Engineer: The target is CRISPR-associated endoribonuclease Cas2: MMSGLNVYIVSYDISDQKRLYAVHKTMKGYGDPLHYSVFRCHLSSKGKVELVAALTNIIKHDDDRVMIIHLGPLRGEADRRIEYLGVHPKVNNQSAIIL

The starting minibinder is: MPPYILTINLTTEEDLERMLRLFATREGGKRAIREAFAAQGKPGELSEAFLDAAFDAIKVEMEERLREIRAARAQ

Predicted structure:
């Protein structure tokens, strides 16, 4: 599996509670929280485009702000983190329902 | 695509060093974040809680990335 991942720091300020919850839920699928509204994400270019599209479907142009910092290509630990995340999905909470 | 999703590229040692000089004080870093968001149009005021959280997280990640770049160049 080729790594084409980059490191992104995604921060946001969402003025509506319903949109804030939806954005936070979306971000949990793309990266790890450093704060409730600040995430570290390891994404391919395609993954970044997909994240931007998902956020755009939630946020309001005049009310909400999102800033993405691109820190460059991911180094070896992040490749290992993807494999690590794939090894340990929701086992404890849903082990009996693991499809 | 509306301009309210801004991507800032800090991929070189020079860019990271420059940004970290702005982040040398909390007020300087928070001002840099405000200015980056202001470039996206006329959204409302950014909350201080958001700016503090963003400053803390972004500074740590930039410092870590700069260390990684410097370590790779030393090889």
């Amino acid at each position: 599996m080729m790594s084409g991942l980059n490191v992104y720091i995604v921060s946001y300020d969402i003025s509506d509670q319903k949109r804030l919850y939806a954005v936070h839920k979306t971000m949990k699928g793309y990266g790890d929280p450093l704060h409730y509204s600040v995430f570290r994400c390891h994404l391919s270019s395609k993954g970044k485009v997909e994240l931007v599209a998902a956020l755009t479907n939630i946020i309001k142009h005049d009310d909400d702000r999102v800033m993405i910092i691109h820190l460059g290509p991911l180094r070896g630990e992040a490749d290992r983190r993807i494999e690590y995340l794939g090894v340990h999905p929701k086992v404890n909470n849903q082990s009996a329902i693991i499809l | 695509m509306p301009p309210y999703i801004l991507t800032i590229n800090l991929t070189t040692e020079e860019d990271l060093e420059r940004m970290l000089r702005l982040f040398a004080t909390r007020e300087g870093g928070k001002r840099a974040i405000r200015e980056a968001f202001a470039a996206q149009g006329k959204p409302g005021e950014l909350s201080e809680a958001f700016l503090d959280a963003a400053f803390d997280a972004i500074k740590v990640e930039m410092e870590e990335r700069l260390r990684e770049i410097r370590a790779a160049r030393a090889q």

Analyst: All structures and binding effects discussed here are computed, not measured.

Engineer: The first round is Glu61Trp. In helix 3, the binder's Glu61 packs against target Ile9 and Leu34 and forms a salt bridge with Arg40. What happens?

Analyst: Computed binding goes down, so the starting design remains the parent. Tryptophan touches target Ile9, Arg40 and Leu71, but its bulk probably cannot make up for the lost charge pair.

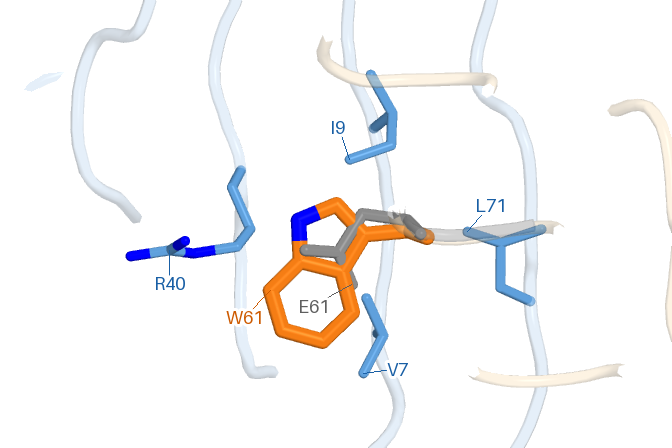
Glu61Trp, with the old side chain gray, the new one orange, and target Val7, Ile9, Arg40 and Leu71 blue. Each close-up shows one of several predicted models, with close polar atoms joined by dashes; the discussion ignores those that don't recur across predictions.

Engineer: What about Leu16Val, in helix 1, where leucine only grazes target Leu71?

Analyst: It is predicted to be neutral, and the parent stays. Valine makes no lasting target contact, suggesting that the original one matters little.

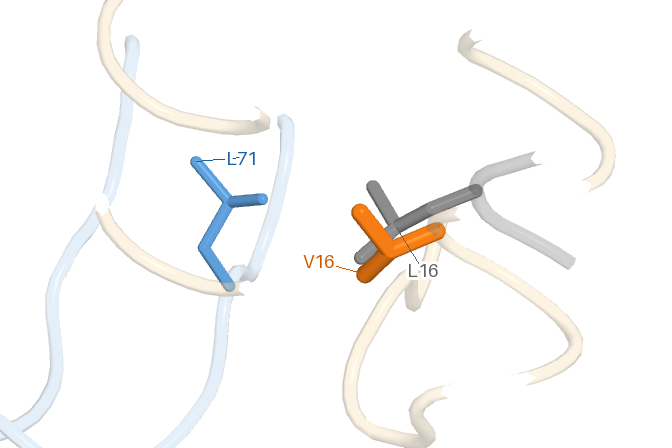
Leu16Val beside target Leu71.

Engineer: The binder's loop residue Leu46 rests against target Asp13 and Arg65. How does Leu46Arg fare?

Analyst: Computed binding hardly moves, so leucine stays. The pose shifts and arginine forms a salt bridge with Asp13, perhaps offset by losing the contact with target Arg65.

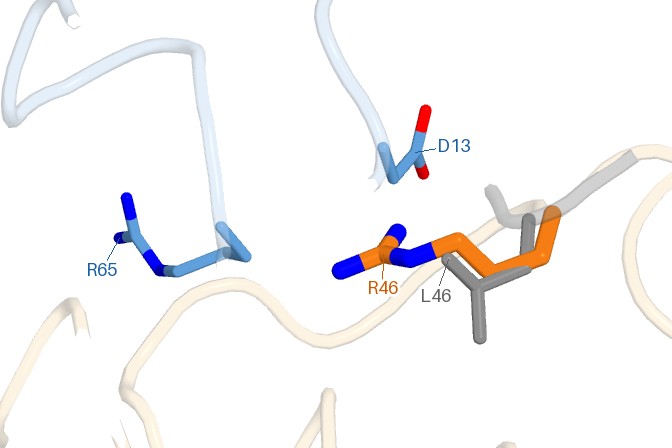
Leu46Arg with target Asp13 and Arg65.

Engineer: And Leu10Tyr? Just past the binder's strand, Leu10 packs on target Ile69 and shares a backbone hydrogen bond with His70.

Analyst: That is predicted to be deleterious and is dropped. Tyrosine keeps both contacts and reaches target Leu99, but the pose shifts, so the ring may be hard to accommodate.

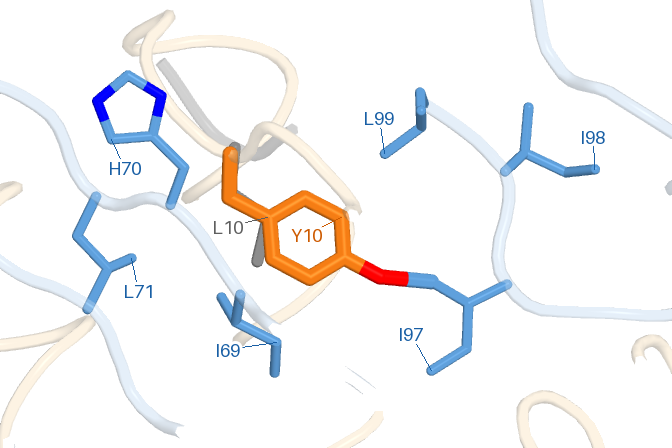
Leu10Tyr among target Ile69, His70, Leu71 and Leu99.

Engineer: What does Leu46Glu do to the leucine lying against target Asp13 and Arg65?

Analyst: The model finds it harmless, with no gain to carry forward. Glutamate pairs with target Arg65 but sits near the negative Asp13, so attraction and repulsion may cancel.

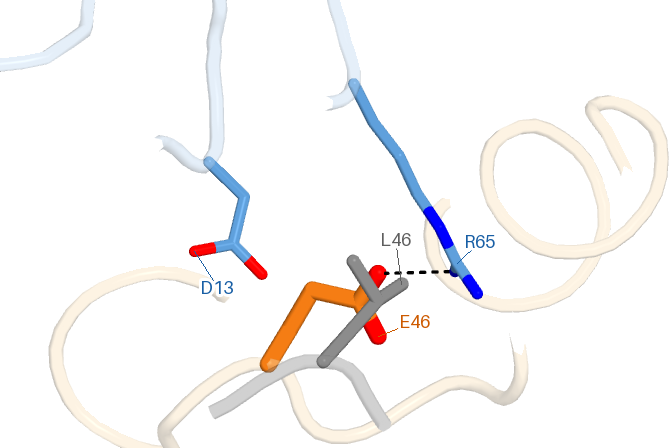
Leu46Glu with target Asp13 and Arg65.

Engineer: Next is Asn9Ser, in the binder's strand, where asparagine hydrogen-bonds to target His70.

Analyst: Computed binding goes up, and this becomes the parent. Serine keeps that bond while nearby contacts rearrange: binder Ile8 trades target Met67 for Ile69, Thr7 loses its bond to target Lys48, and binder Lys42 gains one to the backbone of target His61. A smaller side chain may let the strand settle better, though the contacts give no clear cause.

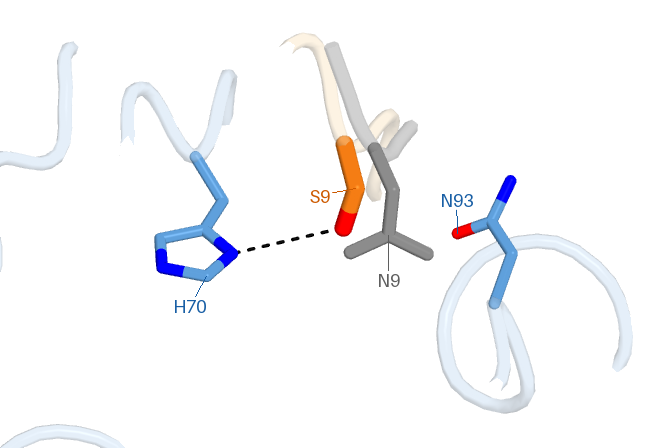
Asn9Ser with target His70 and Asn93.

Engineer: In helix 3, binder Ala54 lightly touches target Ser11, Val38 and Met67. What comes of Ala54Ser?

Analyst: It is predicted to be beneficial and joins Ser9 in the parent. The new hydroxyl hydrogen-bonds to target Ser11, which probably explains the gain: it adds a polar partner with very little bulk.

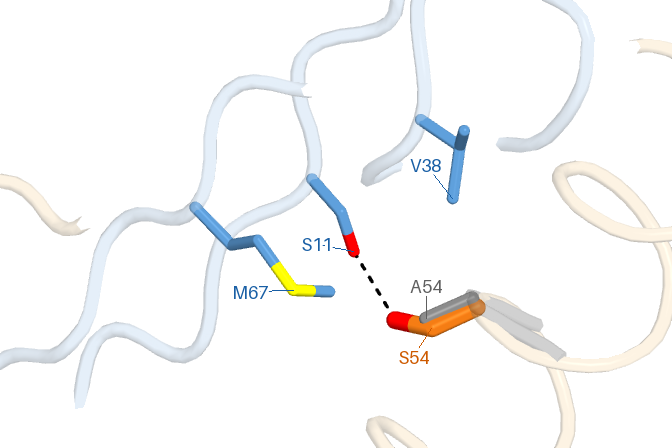
Ala54Ser facing target Ser11, Val38 and Met67.

Engineer: How about Tyr4Leu? This binder loop residue now leans on target His61.

Analyst: The design is about as likely to bind, by the model, so tyrosine stays. Leucine touches both His61 and Thr56 on the target, suggesting that an aromatic ring is unnecessary.

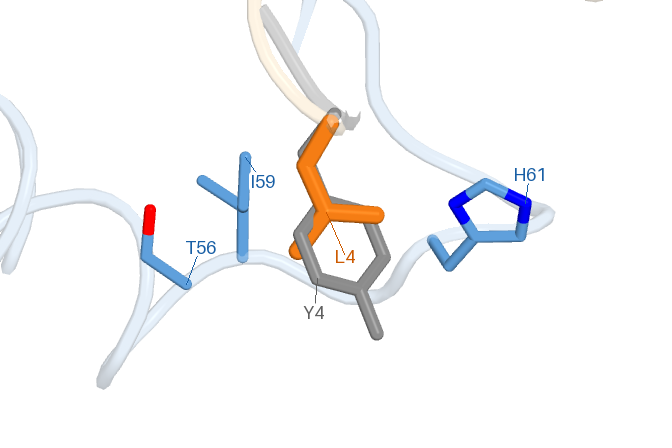
Tyr4Leu near target Thr56, Ile59 and His61.

Engineer: Binder Thr11, in the loop after the strand, contacts target His70 and Gly72. What does Thr11Glu change?

Analyst: Computed binding holds steady, and the parent is unchanged. Glutamate keeps both contacts but forms no salt bridge, so its charge apparently adds little.

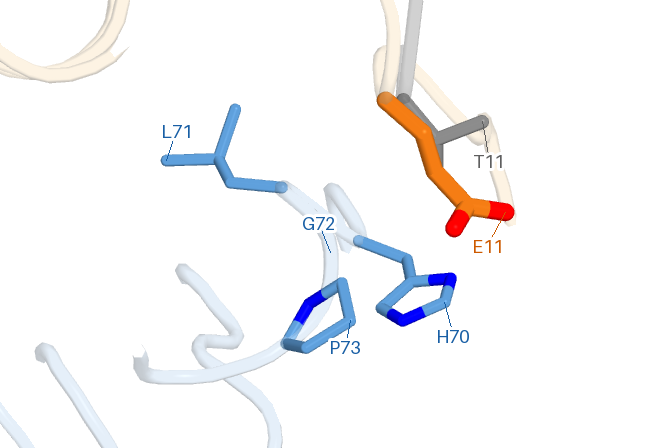
Thr11Glu along target His70, Leu71, Gly72 and Pro73.

Engineer: Consider Arg65Lys in helix 3. The binder's arginine packs on target Leu71, hydrogen-bonds to the backbones of Leu71 and Pro73, and lies near the positive Arg75.

Analyst: The prediction is neutral, so arginine remains. Although the pose shifts, lysine keeps the packing and both bonds and is no longer close to Arg75. Either long hydrogen-bond donor seems to serve.

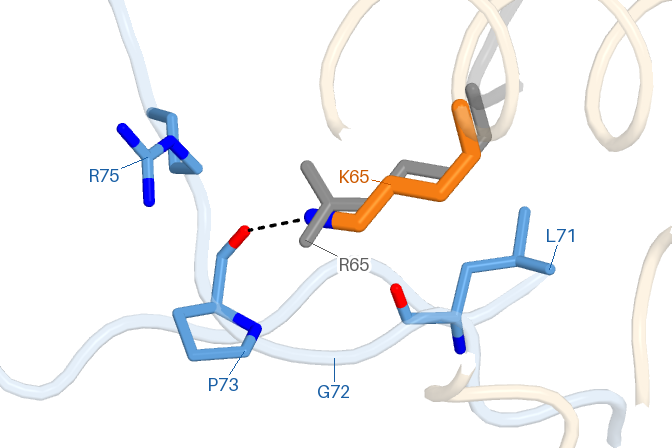
Arg65Lys with target Leu71, Gly72, Pro73 and Arg75.

Engineer: Just before the strand, binder Ile5 nestles against target Val52, Leu55, Val66 and Ile68. What about Ile5Met?

Analyst: It is predicted to be harmless, though no better, and isoleucine stays. Methionine exchanges target Ile68 for Ile59 and keeps the rest, so it probably covers this hydrophobic patch equally well.

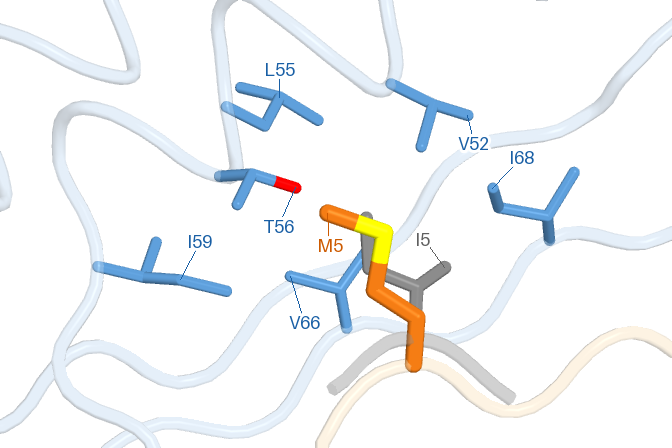
Ile5Met among target Val52, Leu55, Ile59, Val66 and Ile68.

Engineer: And Leu6Phe? In the binder's strand, Leu6 packs on target Met67 and makes backbone hydrogen bonds with Val66 and Ile68.

Analyst: Computed binding is much the same, leaving the parent in place. Phenylalanine keeps the Met67 and Ile68 contacts but loses the Val66 bond. Binder Thr7 gains contacts with target Lys48 and Ile68, which may compensate.

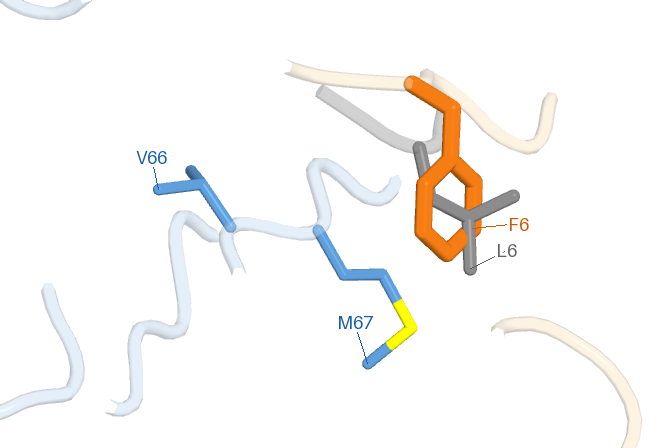
Leu6Phe with target Val66 and Met67.

Engineer: Back at binder Ile5, against target Val52, Leu55, Val66 and Ile68, what does Ile5Arg do?

Analyst: The design is far less likely to bind, by the model, and is discarded. Arginine finds no stable contact, and neighboring Leu6 loses its hold on target Val66 and Met67. Since methionine is tolerated, the likely problem is bringing a charge to a hydrophobic patch.

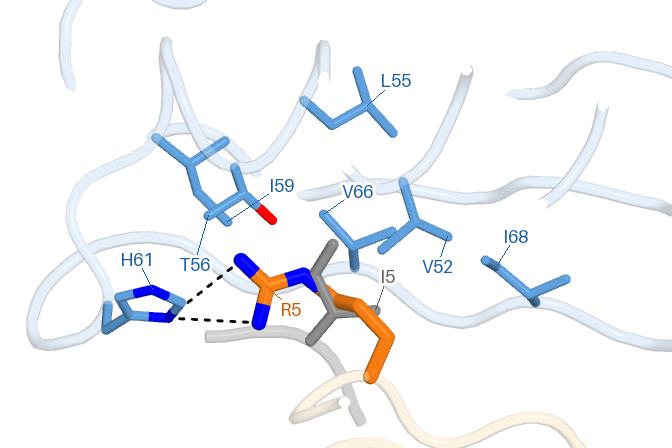
Ile5Arg near target Val52, Leu55, Val66 and Ile68.

Engineer: Binder Glu64, in helix 3, has no consistent target contact. How does Glu64Tyr turn out?

Analyst: It is predicted to be neutral and is not kept. Tyrosine hydrogen-bonds to target Arg80, but a bond at the rim may be worth little when water competes for it.

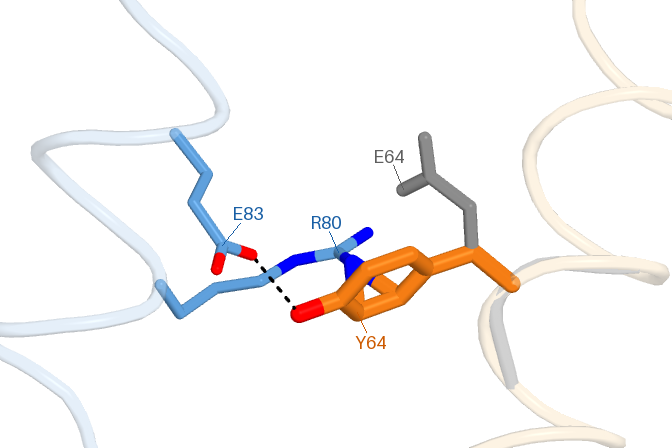
Glu64Tyr with target Arg80 and Glu83.

Engineer: Next is Ser54Ile, replacing the binder serine that hydrogen-bonds to target Ser11.

Analyst: Computed binding goes down sharply, so serine stays. Isoleucine packs on target Ser11 and Val38 without the hydrogen bond, the pose shifts, and binder Leu6 and Ile33 lose contact with target Met67. Alanine also lacks that bond, so the size of this drop suggests crowding by the branched side chain as well.

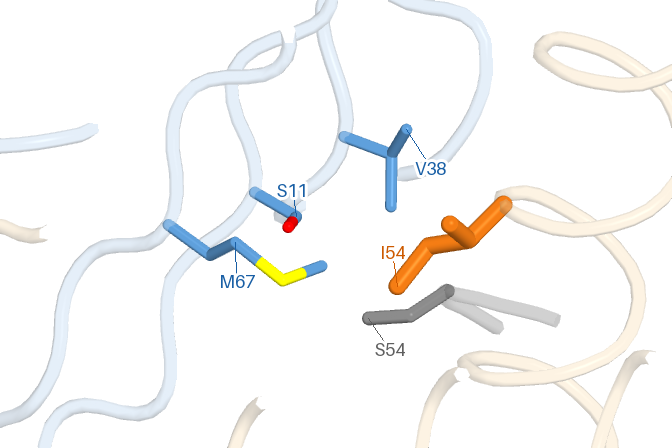
Ser54Ile facing target Ser11, Val38 and Met67.

Engineer: What about Ser9Pro, at the strand serine bonded to target His70?

Analyst: The model rates it harmless, and the parent stands. Proline only brushes His70, while binder Thr7 and Ile8 regain contacts with target Lys48 and Met67. The side-chain bond therefore looks dispensable, and compactness may be what serine and proline share over asparagine.

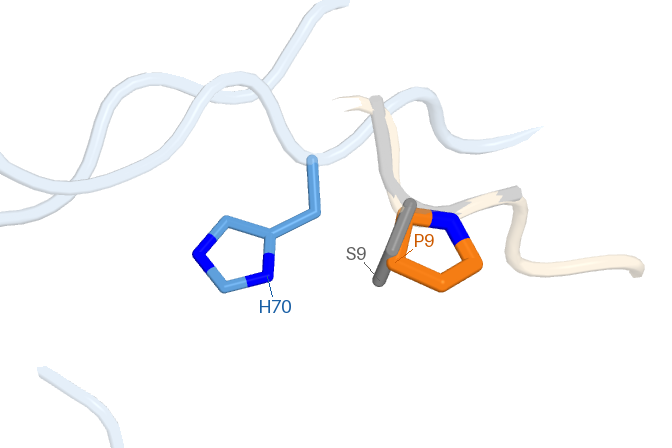
Ser9Pro beside target His70.

Engineer: In the current parent, binder Leu46 packs only on target Arg65. What does Leu46Asp give?

Analyst: Computed binding stays level, so leucine is retained. Aspartate adds a salt bridge to that arginine. As with the other charged replacements here, pairing may merely repay the cost of shedding water.

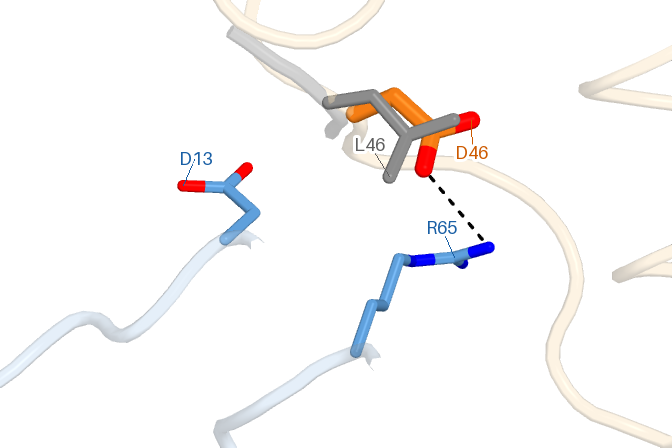
Leu46Asp with target Asp13 and Arg65.

Engineer: Now Thr7Ser, in the binder's strand, where threonine just skims target Lys48 and Ile68.

Analyst: It is predicted to be neutral and is not adopted. Serine makes the same faint contacts, so threonine's methyl group seems to contribute little.

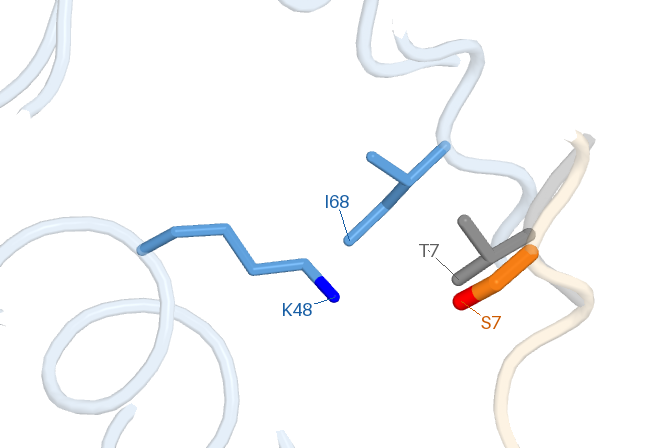
Thr7Ser near target Lys48 and Ile68.

Engineer: And Ile8Met? This binder strand residue packs on target Ile69 and forms backbone hydrogen bonds with Ile68 and His70.

Analyst: By the model, binding is about equally likely, so isoleucine stays. Methionine keeps those contacts and adds target Met67, while binder Ile5 loses target Val52. The preserved backbone pairing probably matters more than the exact hydrophobic shape.

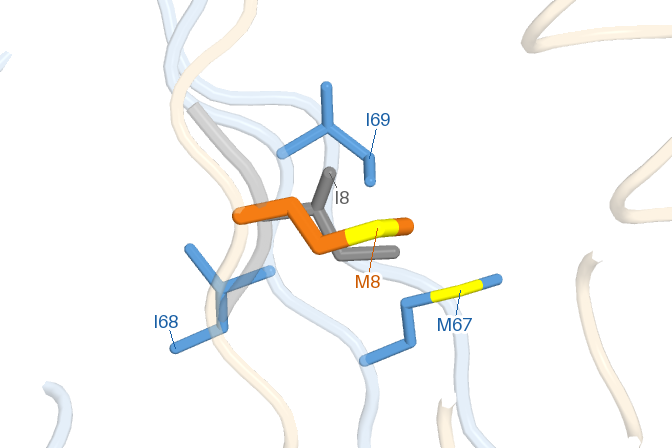
Ile8Met with target Met67, Ile68 and Ile69.

Engineer: Which design comes out best overall?

Analyst: The parent carrying Asn9Ser and Ala54Ser. It is far more likely to bind than the starting design, by the model, and its predicted interface is confident. Its sequence is: MPPYILTISLTTEEDLERMLRLFATREGGKRAIREAFAAQGKPGELSEAFLDASFDAIKVEMEERLREIRAARAQ

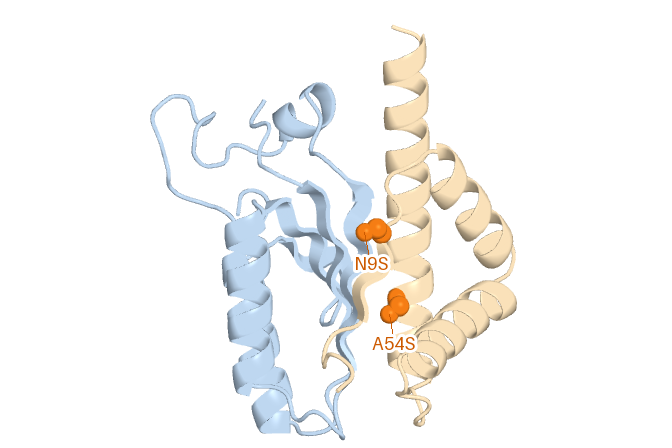
The final complex, with the target pale blue, the binder pale orange, and the side chains changed by Asn9Ser and Ala54Ser as orange spheres.

Engineer: What does this target want from a binder?

Analyst: The predictions favor a strand that pairs with the backbone of target Val66, Ile68 and His70, through binder positions 6, 8 and 10. They favor hydrophobic side chains there, with leucine over tyrosine at 10, and a compact residue at 9. Position 5 needs something hydrophobic, such as isoleucine or methionine, for the patch around target Val52, Leu55 and Val66.

On helix 3, they favor a small hydrogen-bonding serine at 54 facing target Ser11, glutamate at 61 opposite Arg40, and arginine or lysine at 65 reaching the Leu71 and Pro73 backbones. Binder Phe37 and Phe50 also pack against the target, but no round tests them.

Positions 4, 7, 11, 16, 46 and 64 tolerate the mutations tried, and extra polar contacts at 46 or 64 bring no predicted gain. The changes to avoid are arginine at 5, a bulky branched residue at 54, and large rings at 10 or 61.